# Mutating an antibody against S-adenosylmethionine decarboxylase proenzyme

The target was bacterial S-adenosylmethionine decarboxylase proenzyme: MNRDPLFECEIKLGTHIIVDAWGCPQNLLNDKETIAYITREAVRVSGATLINLCVHRFSPHGITATATLAESHLAIHTWPEHGYLGMDLFFCGAGAPDWAAKYVILTSEASTIEIRELSRGMLPIR

The starting antibody Fv, numbered sequentially along each chain, was: VH: EVKLVESGGGLVKPGGSLKLSCAASGFTFDEYKMSWVRQTPEKRLEWVVSIYSDGESYYLDSVKGRFTVSRDNARNILYLQMTSLRSEDTAMYFCARVEPPVPFLSGGLDVWGAGTSVTVSS VL: DVLMTQTPLSLPVSLGDQASISCRSSQTLDGKYNKAYLDWFLQKPGQSPKLLIYKVSNRASGVPDRFSGSGSGTDFTLKISRVEAEDLGVYYCFQYLNDVFTFGGGTKLEIK

This is the structural model for those sequences.
């Protein structure tokens, strides 16, 4: 319901933050324990509740971390050979997903960052 | 307090075997990569092996096929099984924790044990 | 693998002297997308090595400001502005750019 005061009632079921981070250190991006640490801490600073964390390192390099949260999910994907970290973060309700995104950006040591925020599950407004 | 305590060192003949242990306490052991590092009688430090929490490991070339690292995350113990030992394996063996290299942490080998001595003598 | 070469191997000093230790790598530690992951350790007699400087120039907790690190690429330097007795021991540079770690050969700081 009430999100933007500009003459409308808008209801969204969630917020989706998408981060592209470039110029990240290769050894950070290709270390499973480091990516796991960043993911857990991002969840903690957002105030979300971690249900399950899965971290997989691909051959010859690259990591995917997926966190199931009571508040939906956080995922991180890395391409060490390109210095790239991608994060997507789906939060339901009025949680604090921006703090998780800020933490991931800070700890990634990226030189270039692109951030997008999408409203998800938009209910019809009349 | 973070603590690492090695044991299992001793005297062994060339070609022999020995198993080292490292008991860890004071931290969430199953969230850290761990390493073995050795120091030769000439005081040269040499990284031997690292092992991720899930068992994936990387070895110094000269020990591949002879040394096997393993970990028991339920008991917080790191192991090093050494076989086909050579005189050049004579060293003090240290257990070390690998800290994630993120901006808020020092990174690298942040906590070391006191070491356990291995002597390979013919 | 990355070869790490330290010079000098032995550095005799008088207390209060300045000291300088060089570390050179066989490959750039700056990598394509990496910052230099070059640490310095001090091993005092009878002790395990202890972290002194991390990521080229950052002092570890409790390390006095008379220690400073610098460098980039393949060339790194540790300086001690005024040597004190507790600084004596063996200094090692260390790289952990990838999964294979290497140490320099060590530099023994000792009294003349």
């Amino acid at each position: 319901m009430n999100r933007d005061p500009l003459f409308e009632c808008e209801i969204k079921l969630g917020t989706h933050i998408i981060v592209d981070a470039w110029g990240c250190p290769q050894n950070l991006l290709n270390d499973k324990e480091t990516i796991a640490y960043i993911t857990r801490e991002a969840v903690r600073v957002s105030g979300a509740t971690l249900i399950n964390l899965c971290v997989h390192r691909f051959s010859p390099h690259g990591i995917t971390a997926t966190a199931t949260l009571a508040e939906s999910h956080l995922a991180i994907h890395t391409w060490p050979e390109h210095g790239y970290l991608g994060m997507d973060l789906f939060f339901c309700g009025a949680g604090a997903p921006d703090w998780a995104a800020k933490y991931v950006i800070l700890t990634s040591e990226a030189s270039t960052i692109e951030i997008r925020e999408l409203s998800r599950g938009m209910l019809p407004i009349r | 307090e973070v603590k690492l305590v090695e044991s299992g060192g001793g005297l062994v003949k060339p070609g022999g075997s020995l198993k080292l242990s490292c008991a860890a306490s004071g931290f969430t052991f199953d969230e850290y990569k761990m390493s073995w590092v050795r120091q030769t009688p000439e005081k040269r430090l040499e990284w031997v092996v690292s092992i991720y929490s899930d068992g994936e490991s990387y070895y110094l070339d000269s020990v591949k096929g002879r040394f096997t690292v393993s970990r028991d995350n339920a008991r917080n113990i790191l192991y090093l099984q050494m076989t086909s030992l050579r005189s050049e394996d004579t060293a003090m063996y240290f257990c070390a924790r690998v800290e994630p290299p993120v901006p808020f942490l020092s990174g690298g080998l942040d906590v070391w044990g006191a070491g356990t001595s291995v002597t390979v003598s013919s | 693998d990355v070869l790490m070469t330290q010079t000098p191997l032995s550095l005799p000093v008088s207390l209060g002297d300045q000291a300088s230790i060089s570390c050179r790598s066989s490959q750039t530690l700056d990598g394509k997308y990496n910052k230099a992951y070059l640490d310095w350790f001090l091993q005092k007699p009878g002790q395990s090595p202890k972290l002194l400087i991390y990521k080229v120039s950052n002092r570890a907790s409790g390390v006095p400001d008379r220690f400073s690190g610098s460098g980039s690429g393949t060339d790194f330097t540790l300086k001690i502005s005024r040597v004190e007795a507790e600084d004596l021991g063996v200094y090692y540079c260390f790289q952990y750019l990838n999964d294979v770690f290497t140490f320099g050969g060590g530099t023994k700081l000792e009294i003349k």

None of these antibodies was made or assayed; all structures and effects on binding are predictions.

## The light-chain CDR3 and heavy-chain CDR3

The first mutant changed light-chain tyrosine 96 to leucine, and predicted affinity was about the same. Both residues hydrogen-bonded to target Asn27 through their backbone, which may explain why the side chain mattered little. The starting antibody remained the template, the best design so far.

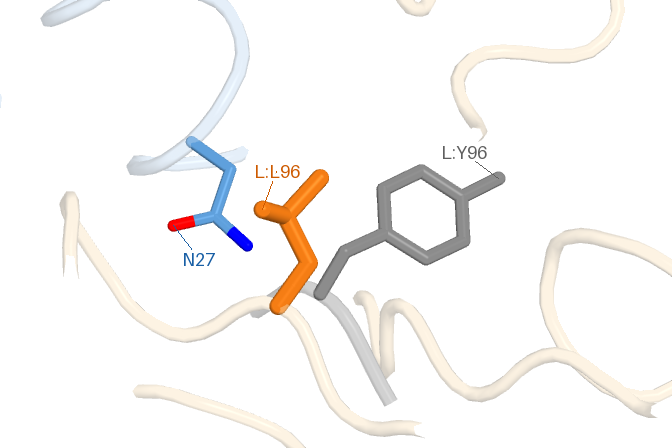
Light-chain tyrosine 96 to leucine beside target Asn27, with the old side chain gray, the new one orange and the target blue. Only one of the repeated predictions is pictured each time, with dashes for its possible hydrogen bonds; the discussion ignores those that don't recur across predictions.

Changing heavy-chain leucine 105 to proline brought a large predicted loss. Leu105 had rested against target Tyr37. The mutant could not be placed reliably on the target, so its contacts were unknown.

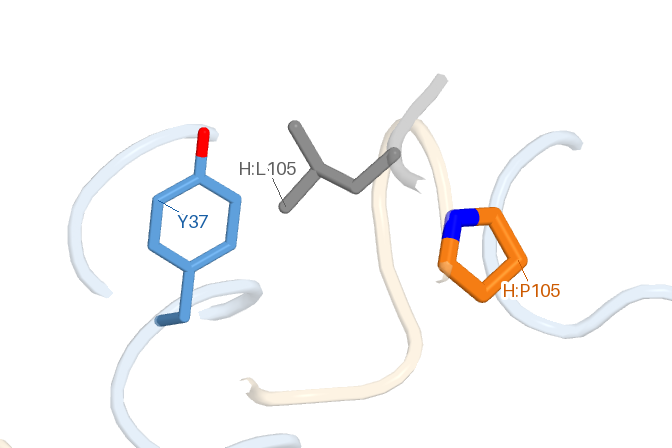
Heavy-chain leucine 105 to proline, with target Tyr37.

Heavy-chain leucine 105 to isoleucine also made predicted binding much weaker, again without a trustworthy structure. Since even an isomer was a poor substitute, leucine's particular shape may have mattered beside target Tyr37. Leu105 stayed.

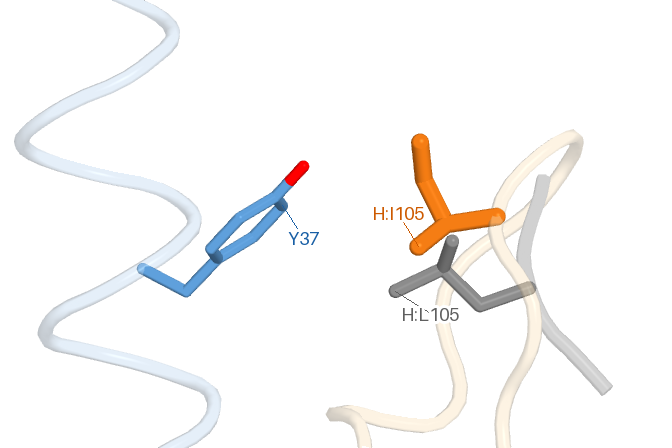
Heavy-chain leucine 105 to isoleucine, with target Tyr37.

With heavy-chain proline 101 to leucine, predicted affinity was much higher. Proline had lain against target Thr34 alone, whereas leucine also reached Asn27, Leu28 and Asp31 and made a backbone hydrogen bond to Thr34. Proline lacks a backbone NH, so freeing the backbone may have helped alongside the longer reach. Several other contacts rearranged, and this mutant became the template.

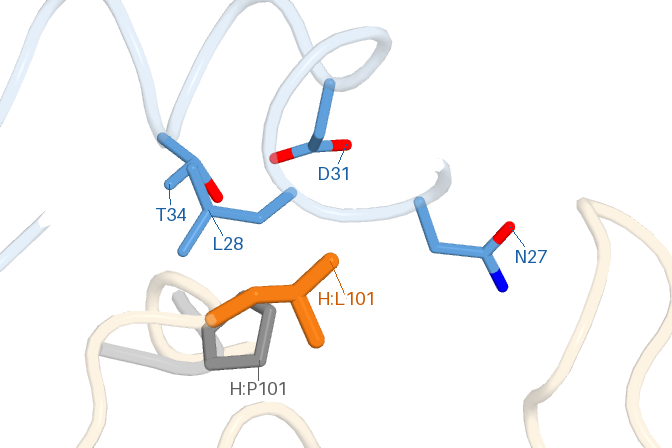
Heavy-chain proline 101 to leucine, with target Asn27, Leu28, Asp31 and Thr34.

## The loops around target Glu33, Tyr37 and Asn27

Heavy-chain serine 53 to aspartate was predicted to be harmful. Serine had hydrogen-bonded to target Glu33 through both backbone and side chain. Aspartate kept only the backbone bond and placed a negative charge near the glutamate, probably causing repulsion. Serine was retained.

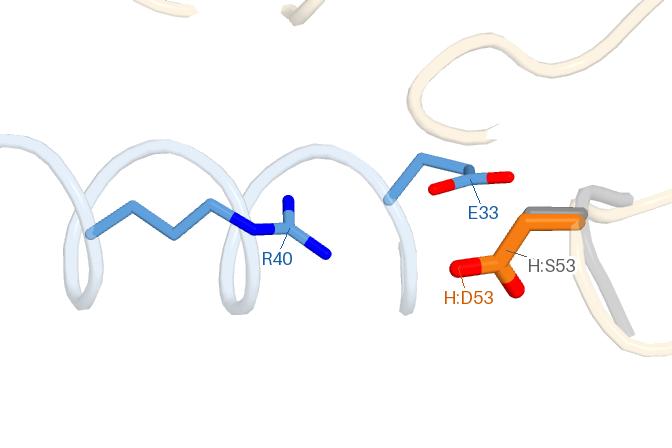
Heavy-chain serine 53 to aspartate, with target Glu33 and Arg40.

Mutating heavy-chain phenylalanine 104 to tyrosine made the modelled interaction stronger. Phenylalanine had contacted target Tyr103 and Thr107. Tyrosine still leaned on Tyr103 and formed hydrogen bonds to both it and target Tyr37, suggesting that the added hydroxyl more than repaid the lost Thr107 contact. The mutation joined the template.

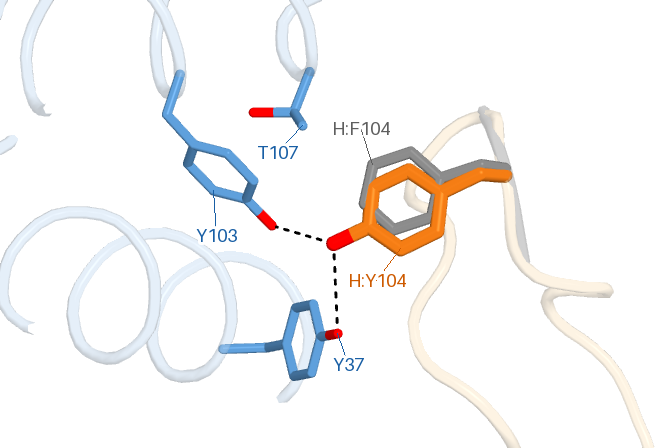
Heavy-chain phenylalanine 104 to tyrosine, with target Tyr37, Tyr103 and Thr107.

The next mutant combined heavy-chain tyrosine 32 to phenylalanine with light-chain tyrosine 96 to lysine, for a predicted gain. Heavy-chain residue 32 only grazed target Glu33 in either form. Light-chain Lys96 restored the backbone hydrogen bond to target Asn27, which had disappeared when heavy-chain Leu101 arrived. Nearby, light-chain Tyr33 gained a backbone bond to target Gln26, while light-chain Asn34 lost hydrogen bonds. Neither mutation could be credited alone, and both were carried forward.

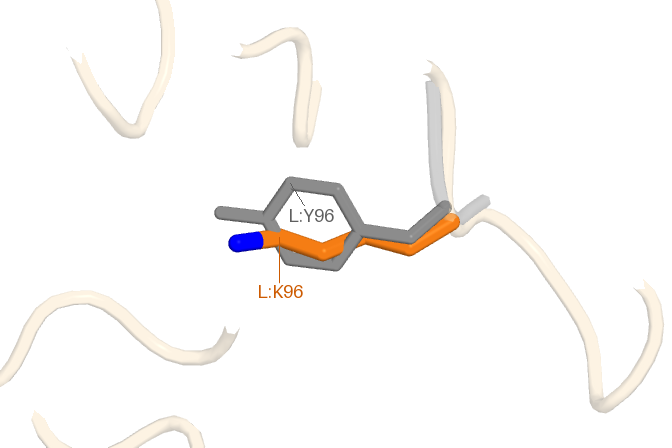
Light-chain tyrosine 96 to lysine, with no target residue near enough to draw.

Heavy-chain leucine 101 to tyrosine left predicted binding essentially unchanged. Tyrosine kept the contacts with target Asn27, Leu28 and Asp31 and the backbone bond to Thr34, though it no longer packed against Thr34. Those shared features seemed to matter more than exact shape. The template kept leucine.

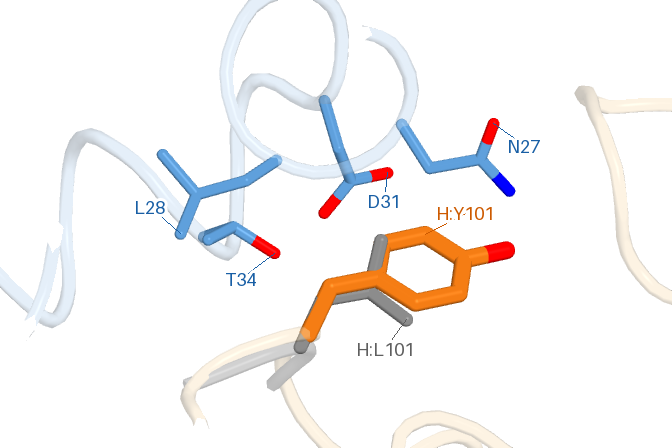
Heavy-chain leucine 101 to tyrosine, with target Asn27, Leu28, Asp31 and Thr34.

## The charged patch around target Lys32

Pairing heavy-chain lysine 33 to asparagine with heavy-chain aspartate 54 to glutamate gave much lower predicted affinity. Lys33 had formed a salt bridge with target Asp31, whereas asparagine merely lay against target Glu33. Glu54 preserved the bridge to target Lys32. The missing Asp31 bridge was thus a plausible cause, although the mutations were not separated. Neither was kept.

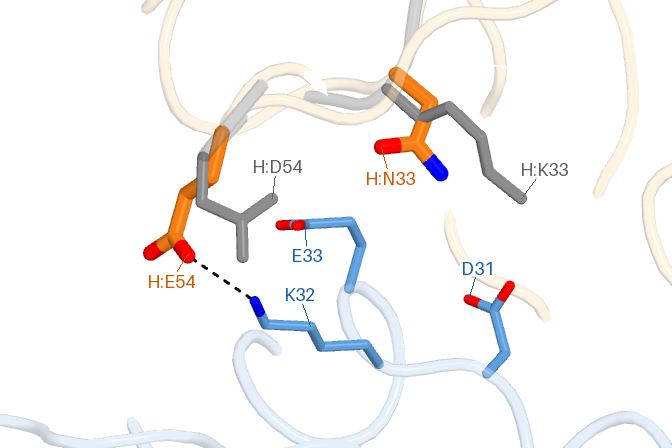
Heavy-chain lysine 33 to asparagine and aspartate 54 to glutamate, with target Asp31, Lys32 and Glu33.

Heavy-chain aspartate 54 to isoleucine produced a predicted loss and was dropped. Isoleucine touched target Lys32 and Val55, but nonpolar contact apparently could not replace the salt bridge to Lys32. Heavy-chain Glu31 also lost its bridge to target Arg40, and heavy-chain Tyr52 its hydrogen bonds to target Asp31 and Arg57.

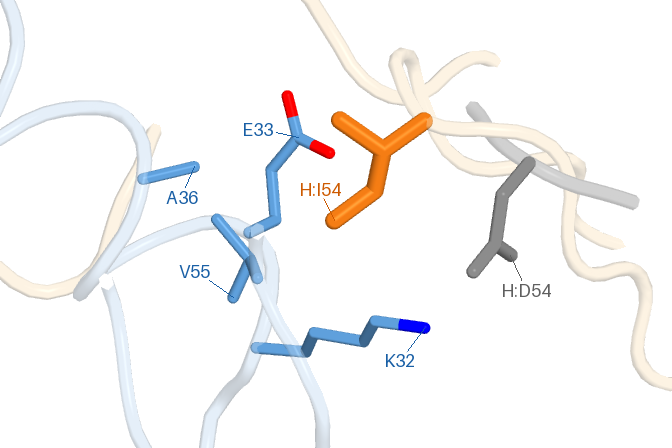
Heavy-chain aspartate 54 to isoleucine, with target Lys32, Glu33, Ala36 and Val55.

Heavy-chain serine 53 to aspartate came up again on the newer template, and predicted binding was again weaker. This time both backbone and side-chain bonds to target Glu33 vanished, and aspartate only brushed target Arg40. Serine stayed, its hydroxyl seemingly the better partner for a glutamate.

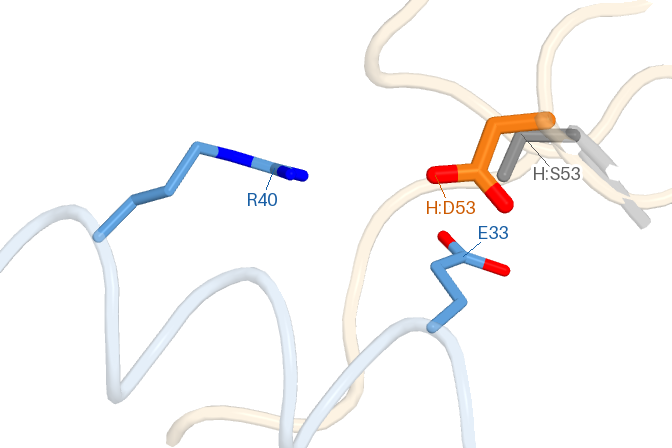
Heavy-chain serine 53 to aspartate, with target Glu33 and Arg40.

## The loops facing target Thr107, Gln26 and Lys32

Together, heavy-chain proline 103 to valine and light-chain asparagine 34 to glycine lowered predicted affinity. Valine retained proline's contact with target Glu109 but not with Thr107. Light-chain residue 34 hardly met the target in either form, yet neighbouring Tyr33 lost its backbone bond to target Gln26 and its contact with Glu81. Either mutation could have been responsible, and both were discarded.

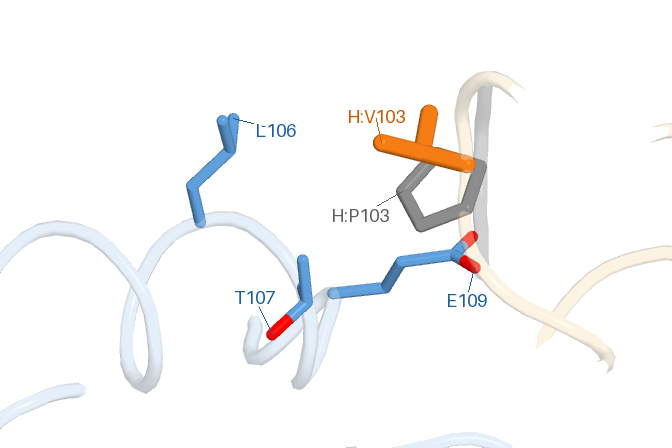
Heavy-chain proline 103 to valine, with target Leu106, Thr107 and Glu109.

Heavy-chain aspartate 54 to proline was predicted to be very harmful and was not kept. Proline removed the charge that had paired with target Lys32 and may have distorted the loop, but no dependable model of the complex emerged to support this.

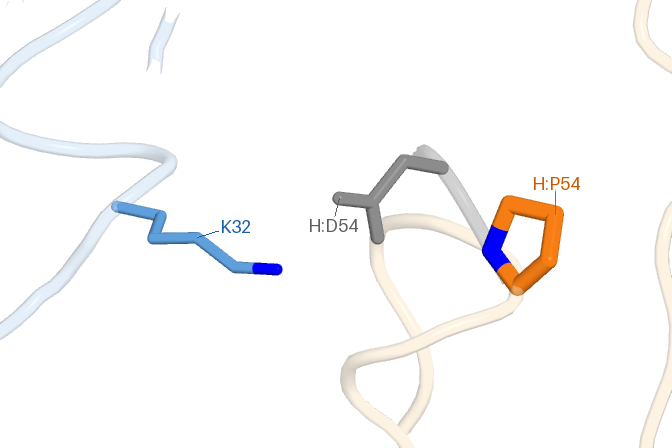
Heavy-chain aspartate 54 to proline, overlaid on the template's pose, with target Lys32.

When heavy-chain phenylalanine 32 to leucine accompanied heavy-chain aspartate 54 to glutamate, the modelled interaction got weaker. Residue 32 still scarcely reached target Glu33. Glu54 kept the bridge to target Lys32, but its longer side chain brought negative charge near Glu33. Heavy-chain Tyr52 and light-chain Lys96 also lost hydrogen bonds, to target Asp31 and Asn27 respectively. Repulsion may have contributed, though neither mutation was isolated. The template stood.

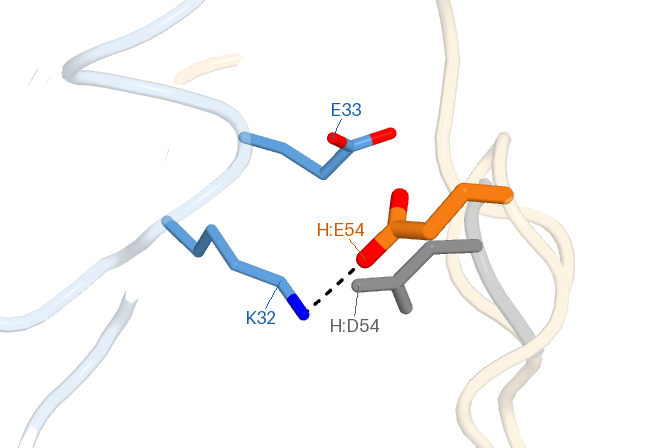
Heavy-chain aspartate 54 to glutamate, with target Lys32 and Glu33.

## The light-chain CDR3 beside target Asn27

Light-chain asparagine 98 to leucine was predicted to be harmless but no improvement, so it was not adopted. Asparagine had only skimmed target Asn27, while leucine made a backbone hydrogen bond to it and lay against target Gln26. The added contacts did not explain the flat result.

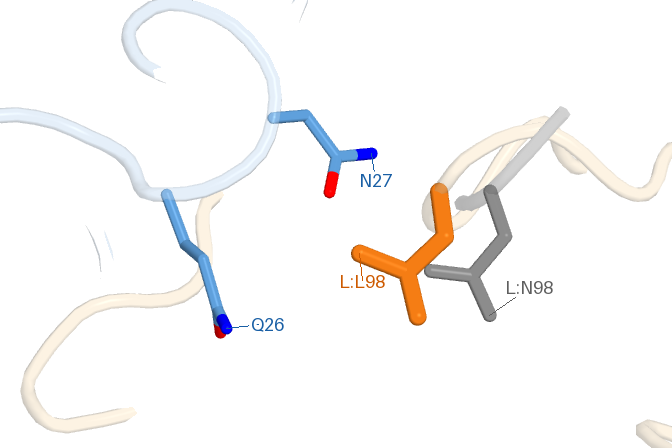
Light-chain asparagine 98 to leucine, with target Gln26 and Asn27.

After light-chain leucine 97 to valine, predicted affinity hardly moved. Leucine had been marginally in touch with target Asn27, and valine made no consistent contact, so there was probably little to lose. The template was unchanged.

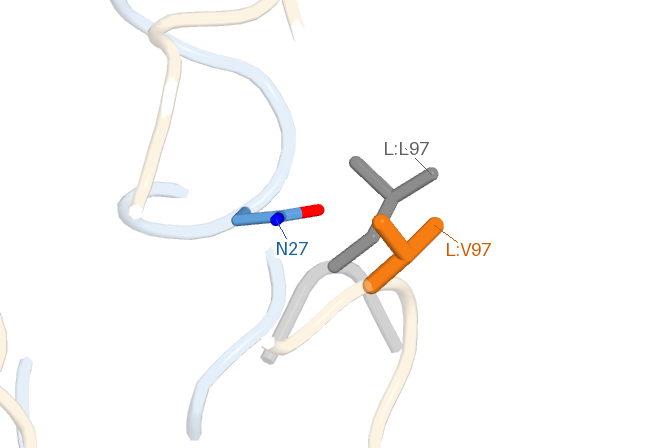
Light-chain leucine 97 to valine, with target Asn27.

## The heavy-chain acids facing target Arg40 and Lys32

Combining heavy-chain glutamate 31 to arginine with heavy-chain aspartate 54 to asparagine caused a large predicted loss. Arg31 put a positive charge beside target Arg40 where a salt bridge had been, and neutral Asn54 touched target Lys32 without pairing charges. Heavy-chain Glu56 lost its own bridge to Lys32 too. Disrupted charge pairing was the likely cause, with each mutation's share unknown. Both were rejected.

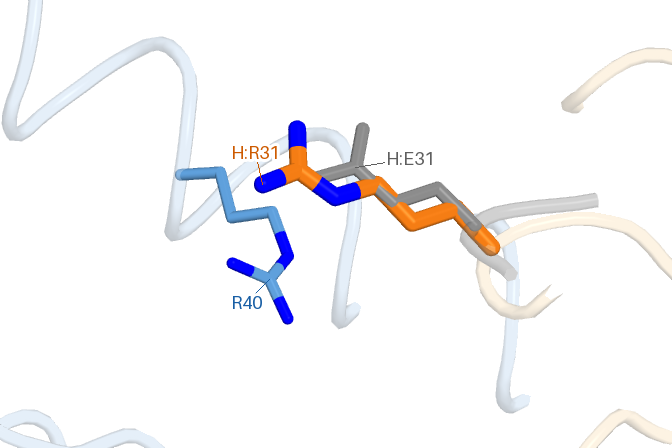
Heavy-chain glutamate 31 to arginine, with target Arg40.

## The whole interface

The best design carried heavy-chain Phe32, Leu101 and Tyr104 and light-chain Lys96. Its predicted affinity was much higher than the starting antibody's, and its interface was modelled with confidence.

Its sequence was: VH: EVKLVESGGGLVKPGGSLKLSCAASGFTFDEFKMSWVRQTPEKRLEWVVSIYSDGESYYLDSVKGRFTVSRDNARNILYLQMTSLRSEDTAMYFCARVEPLVPYLSGGLDVWGAGTSVTVSS VL: DVLMTQTPLSLPVSLGDQASISCRSSQTLDGKYNKAYLDWFLQKPGQSPKLLIYKVSNRASGVPDRFSGSGSGTDFTLKISRVEAEDLGVYYCFQKLNDVFTFGGGTKLEIK

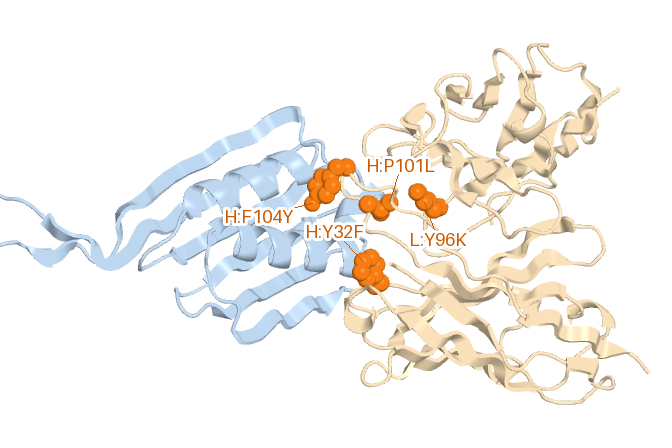
The final complex, with the target pale blue, the antibody pale orange and side chains that differ from the start as orange spheres.

In heavy-chain CDR3, the predictions favored a large residue at 101, leucine or tyrosine, that reached target Asn27, Leu28 and Asp31 while its backbone bonded to Thr34. They preferred tyrosine at 104, hydrogen-bonding to target Tyr37 and Tyr103, and leucine over isoleucine or proline at 105.

At the charged patch, they favored keeping heavy-chain Glu31, Lys33 and Asp54 opposite target Arg40, Asp31 and Lys32 respectively, although only position 54 was mutated alone. Target Glu33 was better served by the hydroxyl of heavy-chain Ser53 than by an acid. Light-chain positions 96 to 98 were more tolerant, and Lys96 was favored only as part of a pair with heavy-chain Phe32.

The predictions argued against removing the patch's salt bridges, placing like charges near target Glu33 or Arg40, and putting proline at heavy-chain 54 or 105.